The target is a response regulator from Burkholderiales: MSTPISPSEPALRVGVVEDDMASRDTFVAMIGAQPDLALAMVAASCTEALDLLPQAPMDVLLVDLGLPDGSGLDVIRAARVQWPDCGILVSTIFGDEDHVLRSIEAGAMGYLLKDVSAAELAQEIRSLHAGGSPISPMVARKILARAAASLLPA

The starting minibinder is: SLSEEERRKLRLRYLIAGTAIRIYVRRGDYEQALKLAERGAEHAKEHGSEDAYRQFERELEKVRKKIAQ

In silico complex, binder last:
């Protein structure tokens, strides 16, 4: 009956930086299954990501912090310079305050622990692009407590 | 004058506050979001942090629009 719908609006361009092959394959497959998402780049290391970034305009960058040859923080900083409108979504196993605060400082706009399904992740990518701040509940609690301690009256 | 480390820590405090405002907005806690954005703007103005002040003013505007909806 109907042909595949040609998008009347461009798909969101999503970059993926993830060293774990199973996770990386899952994210690539999830993005490919969503008609409103398109894969902008795929990198398995900090060096590879930095090499690809200048040629990969993107709307959202999904990035793990633990990379075999460096830190995802360096990739975040580079992406913020190269593509200032790109939303940064961290997806990582690290939930401690130091990793969270360093990611915020580097320019992360969302921070998800690797405890969400691929379908949930696709929705959080859309939310981030729409101006949301997808943050795992445990991480959100740490951020709110830190903000209260820093700026709110006692 | 502030050292480089002190300036970095101050910028981080403002970034943390901005993130917290967005968390409050997502949860529908607009009163807390507004309060934090107002406090952040005041703090940034007191400390001459022009970029942070403009950021908090933008966050205030966004929160007020959400409340008006």
């Amino acid at each position: 009956m109907s042909t595949p719908i040609s998008p009347s609006e461009p798909a969101l361009r999503v970059g993926v930086v993830e060293d774990d092959m199973a996770s990386r394959d899952t994210f690539v497959a999830m993005i490919g299954a969503q008609p409103d998402l398109a894969l902008a780049m795929v990198a398995a290391s900090c060096t590879e990501a930095l090499d690809l970034l200048p040629q990969a305009p993107m709307d959202v960058l999904l990035v793990d912090l633990g990379l075999p040859d460096g830190s995802g923080l360096d990739v975040i900083r580079a992406a913020r310079v190269q593509w200032p409108d790109c939303g940064i979504l961290v997806s990582t196993i690290f939930g401690d305050e130091d990793h969270v605060l360093r990611s915020i400082e580097a320019g992360a706009m969302g921070y998800l622990l690797k405890d969400v399904s691929a379908a949930e992740l696709a929705q959080e990518i859309r939310s981030l692009h729409a101006g949301g701040s997808p943050i795992s509940p445990m991480v959100a609690r740490k951020i709110l407590a830190r903000a209260a301690a820093s700026l709110l009256p006692a | 004058s502030l050292s480089e480390e002190e300036r970095r820590k101050l910028r981080l405090r403002y970034l943390i506050a901005g993130t917290a405002i967005r968390i409050y907005v997502r949860r529908g806690d607009y009163e807390q979001a507004l309060k934090l954005a107002e406090r952040g703007a005041e703090h940034a103005k007191e400390h001459g942090s022009e970029d942070a002040y403009r950021q908090f003013e933008r966050e205030l505007e966004k929160v007020r629009k959400k409340i008006a909806q």

All structures here, and the direction of every change in binding, are computed predictions that no measurement has confirmed.

What does R22N, in the binder's first helix, do? It is expected to reduce affinity. Arginine lies against the target's S133, whereas the shorter asparagine hardly reaches it here, which probably explains the loss. The starting design remains the incumbent.

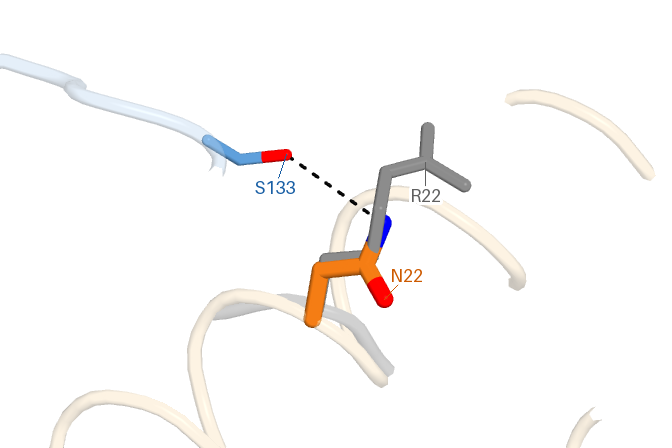
R22N beside the target's S133, with the old side chain gray, the new one orange and target residues blue. Dashes in these pictures mark polar contacts in a single prediction; the text follows the consensus of the predictions, so the two can differ.

What about R26K, a turn further along? Predicted affinity is essentially unchanged, so the incumbent stays. Lysine keeps the salt bridge that arginine makes with the target's E124, suggesting that either positive side chain can serve.

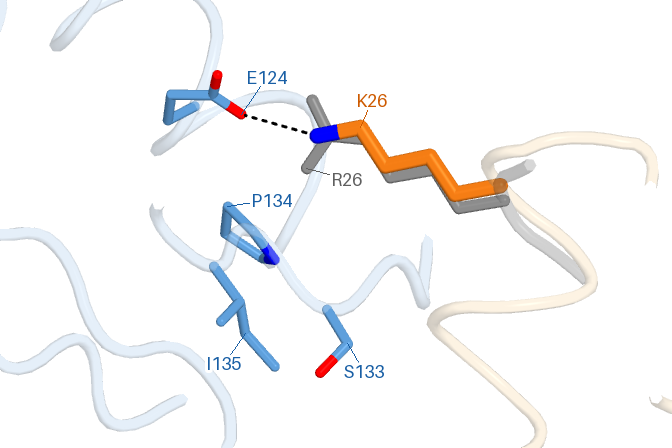
R26K with the target's E124, S133, P134 and I135.

How does R39M fare in the second helix? It is predicted to be tolerated, without gain, and is not kept. Methionine rests against the target's L151 as arginine does, so this contact seems to depend on the side chain's nonpolar stretch more than its charge.

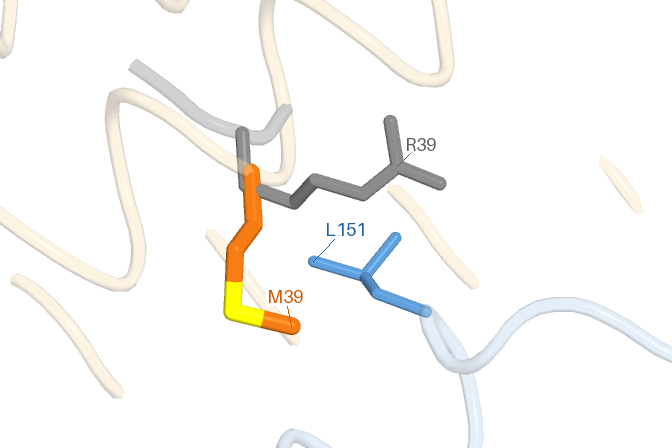
R39M next to the target's L151.

What if the first helix takes R8S/R22L/Y24M/R26Y together? This design underperforms the incumbent by a wide margin in silico and cannot be reliably placed on the target. It removes the arginines that pair with the target's E105 and E124, and alters the residues touching its S133 and L144. Losing the salt bridges is a plausible cause, though no mutation can be singled out.

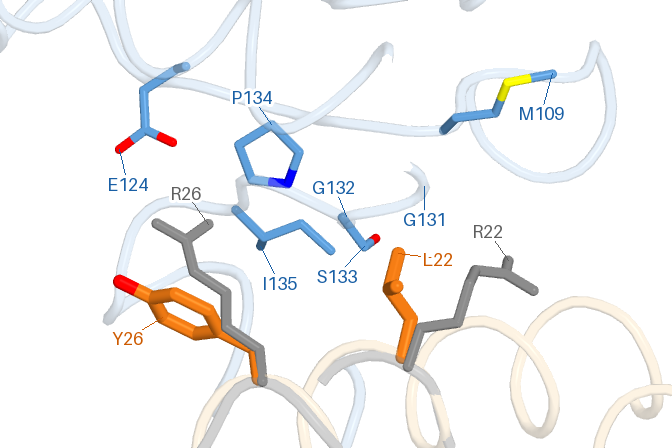
R26Y and R22L laid onto the incumbent's pose, near the target's E124, S133 and I135.

And I16D/Y24W/R27V/H43L, spanning the first two helices? The set is predicted to be severely damaging, and no dependable binding mode emerges. In the incumbent, I16 nestles among the target's L101, R146 and A147, while Y24 and, faintly, R27 meet target L144, and H43 meets target L151. Burying aspartate's charge in place of I16 is a likely culprit, but the other mutations may contribute.

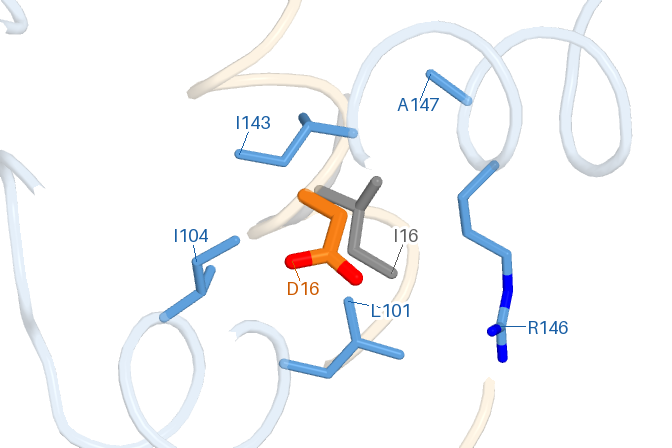
I16D laid onto the incumbent's pose, among the target's L101, I104, I143, R146 and A147.

What happens with T19I, in the first helix? It is expected to enhance affinity, and this design becomes the incumbent. Threonine touches the target's I104 and I143; isoleucine keeps both and also reaches I135. Both side chains branch close to the backbone, but isoleucine replaces a hydroxyl with hydrocarbon, which presumably suits this cluster of target isoleucines better.

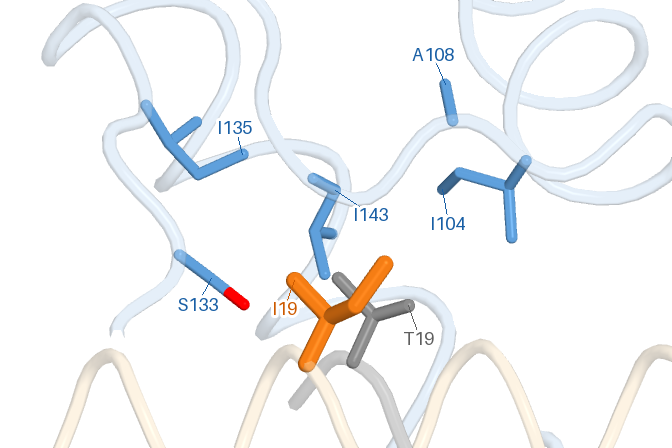
T19I among the target's I104, I135 and I143.

Does Q32K, in the second helix, make a difference? The design comes out about level with the incumbent in silico, and Q32 stays. Neither side chain makes lasting contact with the target, so the added charge apparently has no partner there.

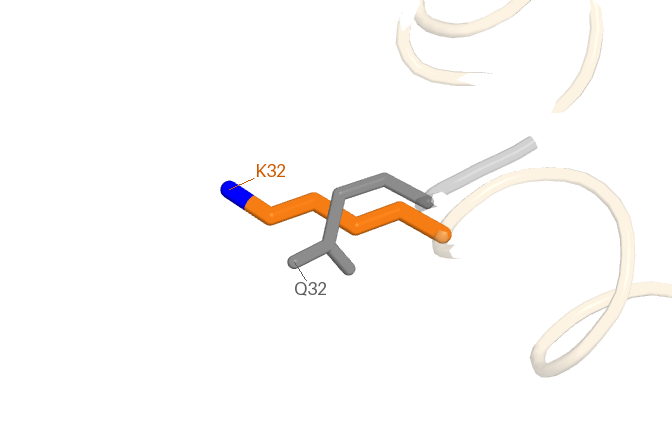
Q32K, with no target residue close enough to draw.

What comes of L15K/I16V/R22N/K66L, in the first and third helices? The design outperforms the incumbent in silico and replaces it, with T19I retained. Where L15 only grazes the target's I104 and E105, K15 lies along I104 and hydrogen-bonds to the backbone of E105. V16 trades target L101 for I104 while keeping R146 and A147, and the binder's L12 also gains I104. N22, unfavorable alone in the starting design, now hydrogen-bonds to target S133, so its value seems to depend on its neighbors. Position 66 stays out of the interface. The credit belongs to the combination.

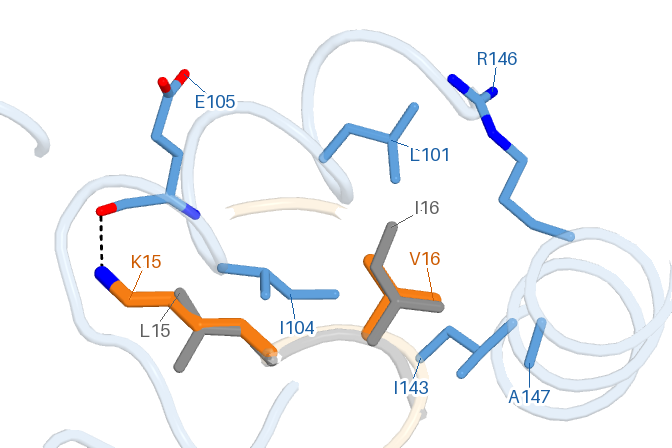
I16V and L15K with the target's L101, I104, E105, R146 and A147.

How does L12V/I19L/R27I/R39K, across the first two helices, compare? It is expected to reduce affinity sharply. V12 keeps the target's E105 but loses I104, and I27 gives up arginine's faint contact with target A140 and L144. K39 touches target L152, replacing R39's hydrogen bond to the L151 backbone and its contact with P153. L19 keeps isoleucine's partners. The losses may add up, even though the binder's R13 gains a hydrogen bond to the backbone of target S150.

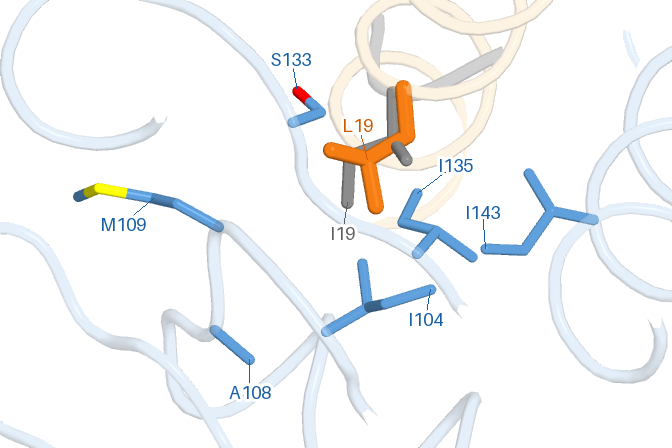
I19L among the target's I104, I135 and I143.

What of L12K/A17Y/I19V/R26K, all in the first helix? This design underperforms badly in silico and adopts a different pose. K12 loses the target's I104 and E105, V19 exchanges target I104 for A140, and K26 pairs with target E97 instead of E124. A17 skims the target's A147 and L151, whereas Y17 lies against its I104 and S133. Perhaps the bulky ring or the new charge at 12 cannot fit the original arrangement.

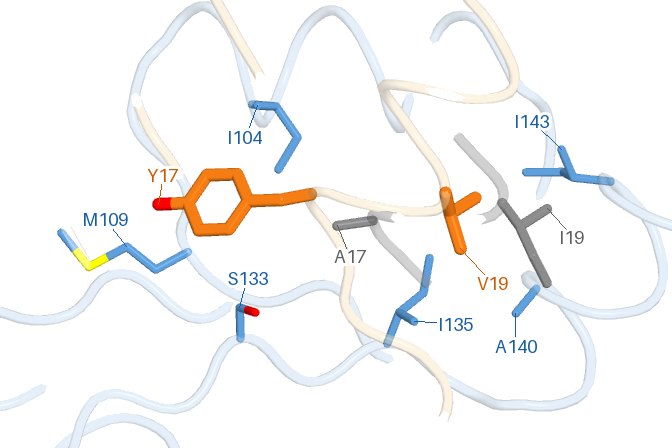
I19V and A17Y near the target's I104, S133, I135 and I143, with the old binder laid onto the new pose.

What does reversing a first-helix charge with R13D do? A large drop in affinity is predicted. Arginine lies across the target's S150 and L151, while aspartate holds no stable contact. The binder shifts, separating its I19 from target I135 and its N22 from target S133. The long arginine thus appears to help position the whole helix.

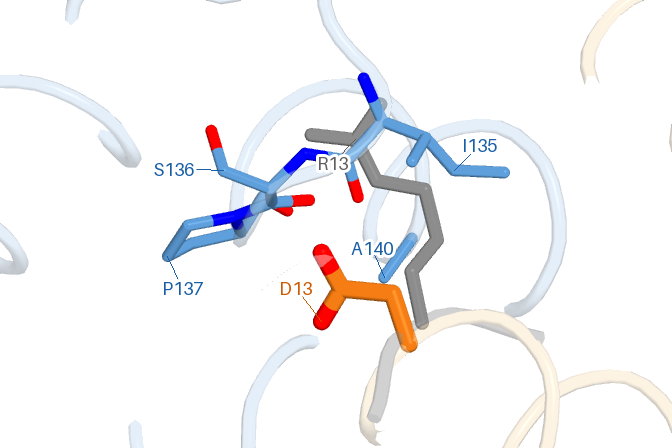
R13D with the target's I135, S136, P137 and A140, the old binder laid onto the new pose.

Where does R13Y/V16A/A17P/R27Y, in the same helix, lead? It falls far below the incumbent in silico, and its placement is uncertain. The mutations replace R13, which meets the target's S150 and L151, shrink V16 at the center of the interface, and alter the light contacts at 17 and 27. Proline also tends to break helices, so several causes are plausible.

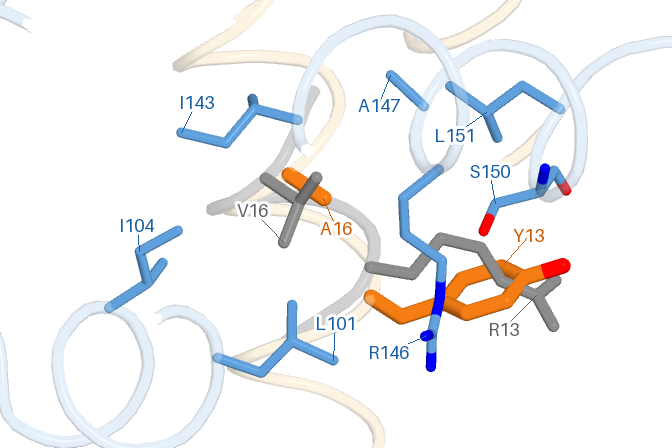
V16A and R13Y laid onto the incumbent's pose, near the target's I104, R146, A147, S150 and L151.

What does V16A do by itself? It is predicted to be severely damaging, again leaving no trustworthy pose. Valine fills the space between the target's I104, R146 and A147, and alanine is probably too small to do so. This mutation could be enough to account for the previous result.

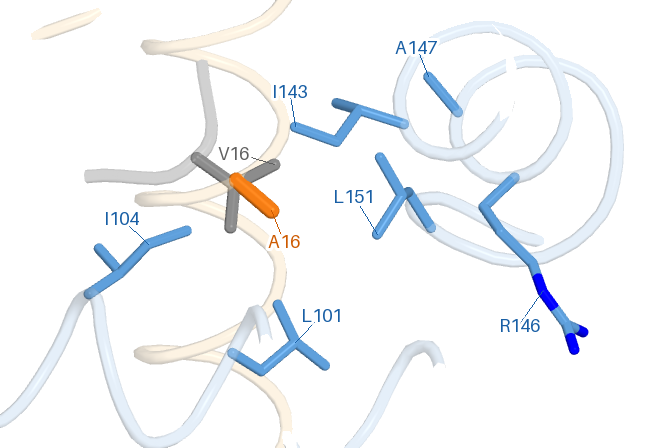
V16A facing the target's I104, R146 and A147.

And the same substitution in the third helix, V63A? It is predicted to be tolerated, and the incumbent stands. Neither residue engages the target, which likely explains why trimming this valine matters so much less.

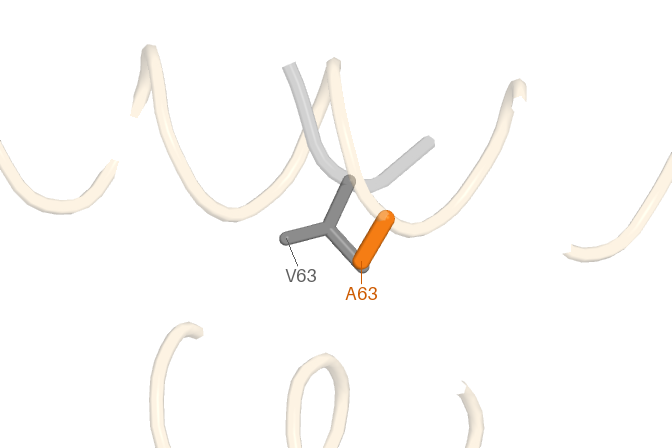
V63A, with no target residue near enough to show.

How about V16I/A20E/I23F/R39A, in the first two helices? Affinity is expected to fall steeply, and the complex cannot be modelled with confidence. Isoleucine already fits at 16 in the starting design, so suspicion falls elsewhere. E20 brings charge to where alanine skirts the target's I143, L144 and A147. F23 may crowd the site I23 fills among target I135, A140, I143 and L144, and A39 cannot make arginine's hydrogen bond to target L151.

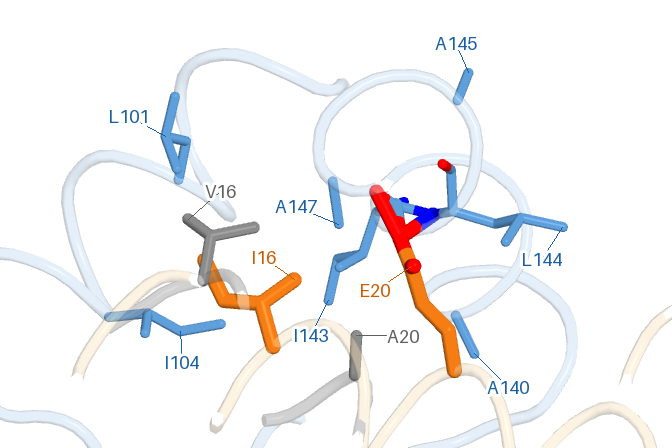
V16I and A20E near the target's I104, I143, L144 and A147.

What follows from G18V, in the first helix? The computed outcome barely moves, and the mutation is not carried forward. Neither residue has a steady partner on the target. The binder's R13 gains a hydrogen bond to the backbone of target S150, with no evident benefit.

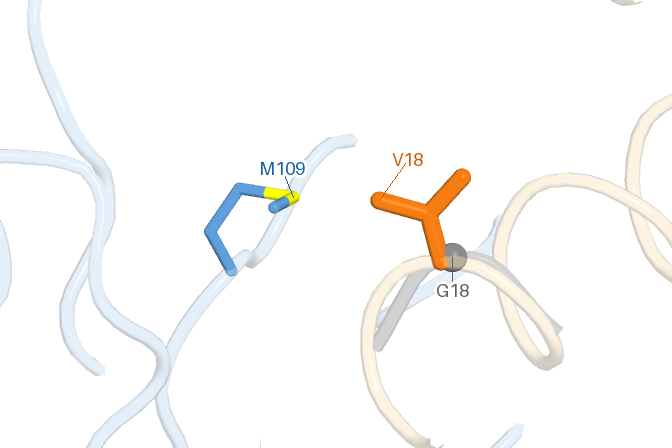
G18V with the target's M109.

How does K15R, a turn earlier, perform? It roughly ties with the incumbent in silico, so K15 stays. Lysine's contact with the target's I104 and its hydrogen bond to the E105 backbone give way to a hydrogen bond to the I104 backbone. Arginine also approaches the like-charged target R80, and these changes seem to balance.

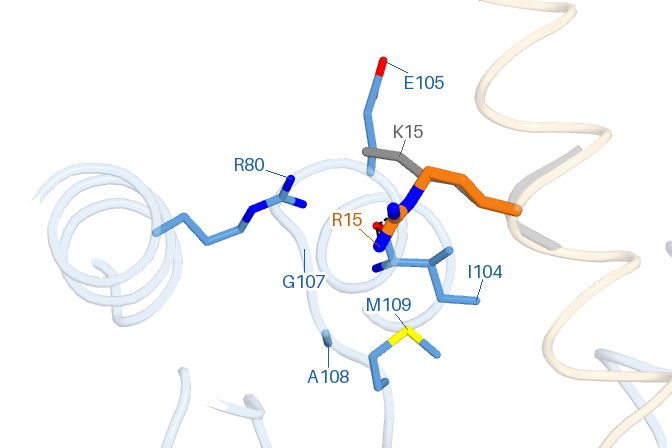
K15R with the target's R80, I104 and E105.

What does I19Y bring to the first helix? It is expected to reduce affinity and is not kept. Tyrosine retains the target's I104, I135 and I143, and adds contacts and backbone hydrogen bonds with its A108 and M109, while binder A20 settles against target L144. However, the binder's N22 loses its hydrogen bond and contact with target S133. The ring may displace its neighbor, at a cost the added contacts do not repay.

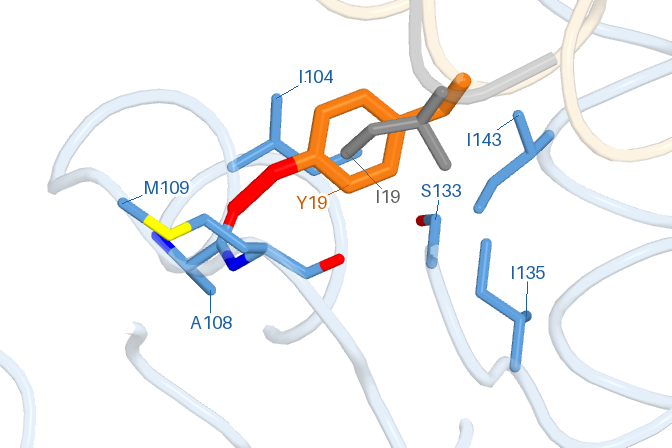
I19Y among the target's I104, A108, M109, S133, I135 and I143.

The best design overall carries L15K/I16V/T19I/R22N/K66L and far outperforms the start in silico: SLSEEERRKLRLRYKVAGIAINIYVRRGDYEQALKLAERGAEHAKEHGSEDAYRQFERELEKVRKLIAQ

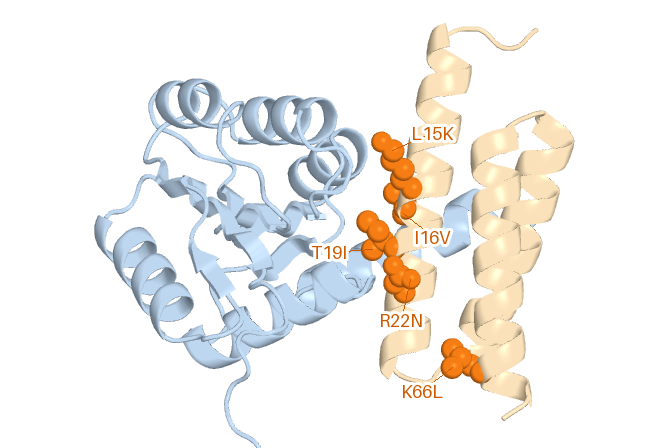
The final complex, with the target pale blue, the binder pale orange and side chains that differ from the start as orange spheres.

So what does this target want? The predictions favor a first helix that presents medium-sized aliphatic side chains to the target's I104, I135, I143, L144 and A147: leucine at binder position 12, valine or isoleucine at 16, and isoleucine at 19 and 23. Around that core, they favor arginine at 13, lysine or arginine at 15 to bond with the target's backbone, and a positive charge at 26 for target E124. Asparagine at 22 appears to suit only when it can hydrogen-bond to target S133. On the second helix, L36, R39 and H43 cover the target's L151.

The predictions disfavor alanine at 16, tyrosine at 19 and aspartate at 13. Less certainly, since the evidence comes from combined mutations, they argue against charges in the hydrophobic core, proline or a bulky ring at 17, and removing the arginines that face the target's glutamates. Single mutations away from the interface, at 18, 32 and 63, make little predicted difference.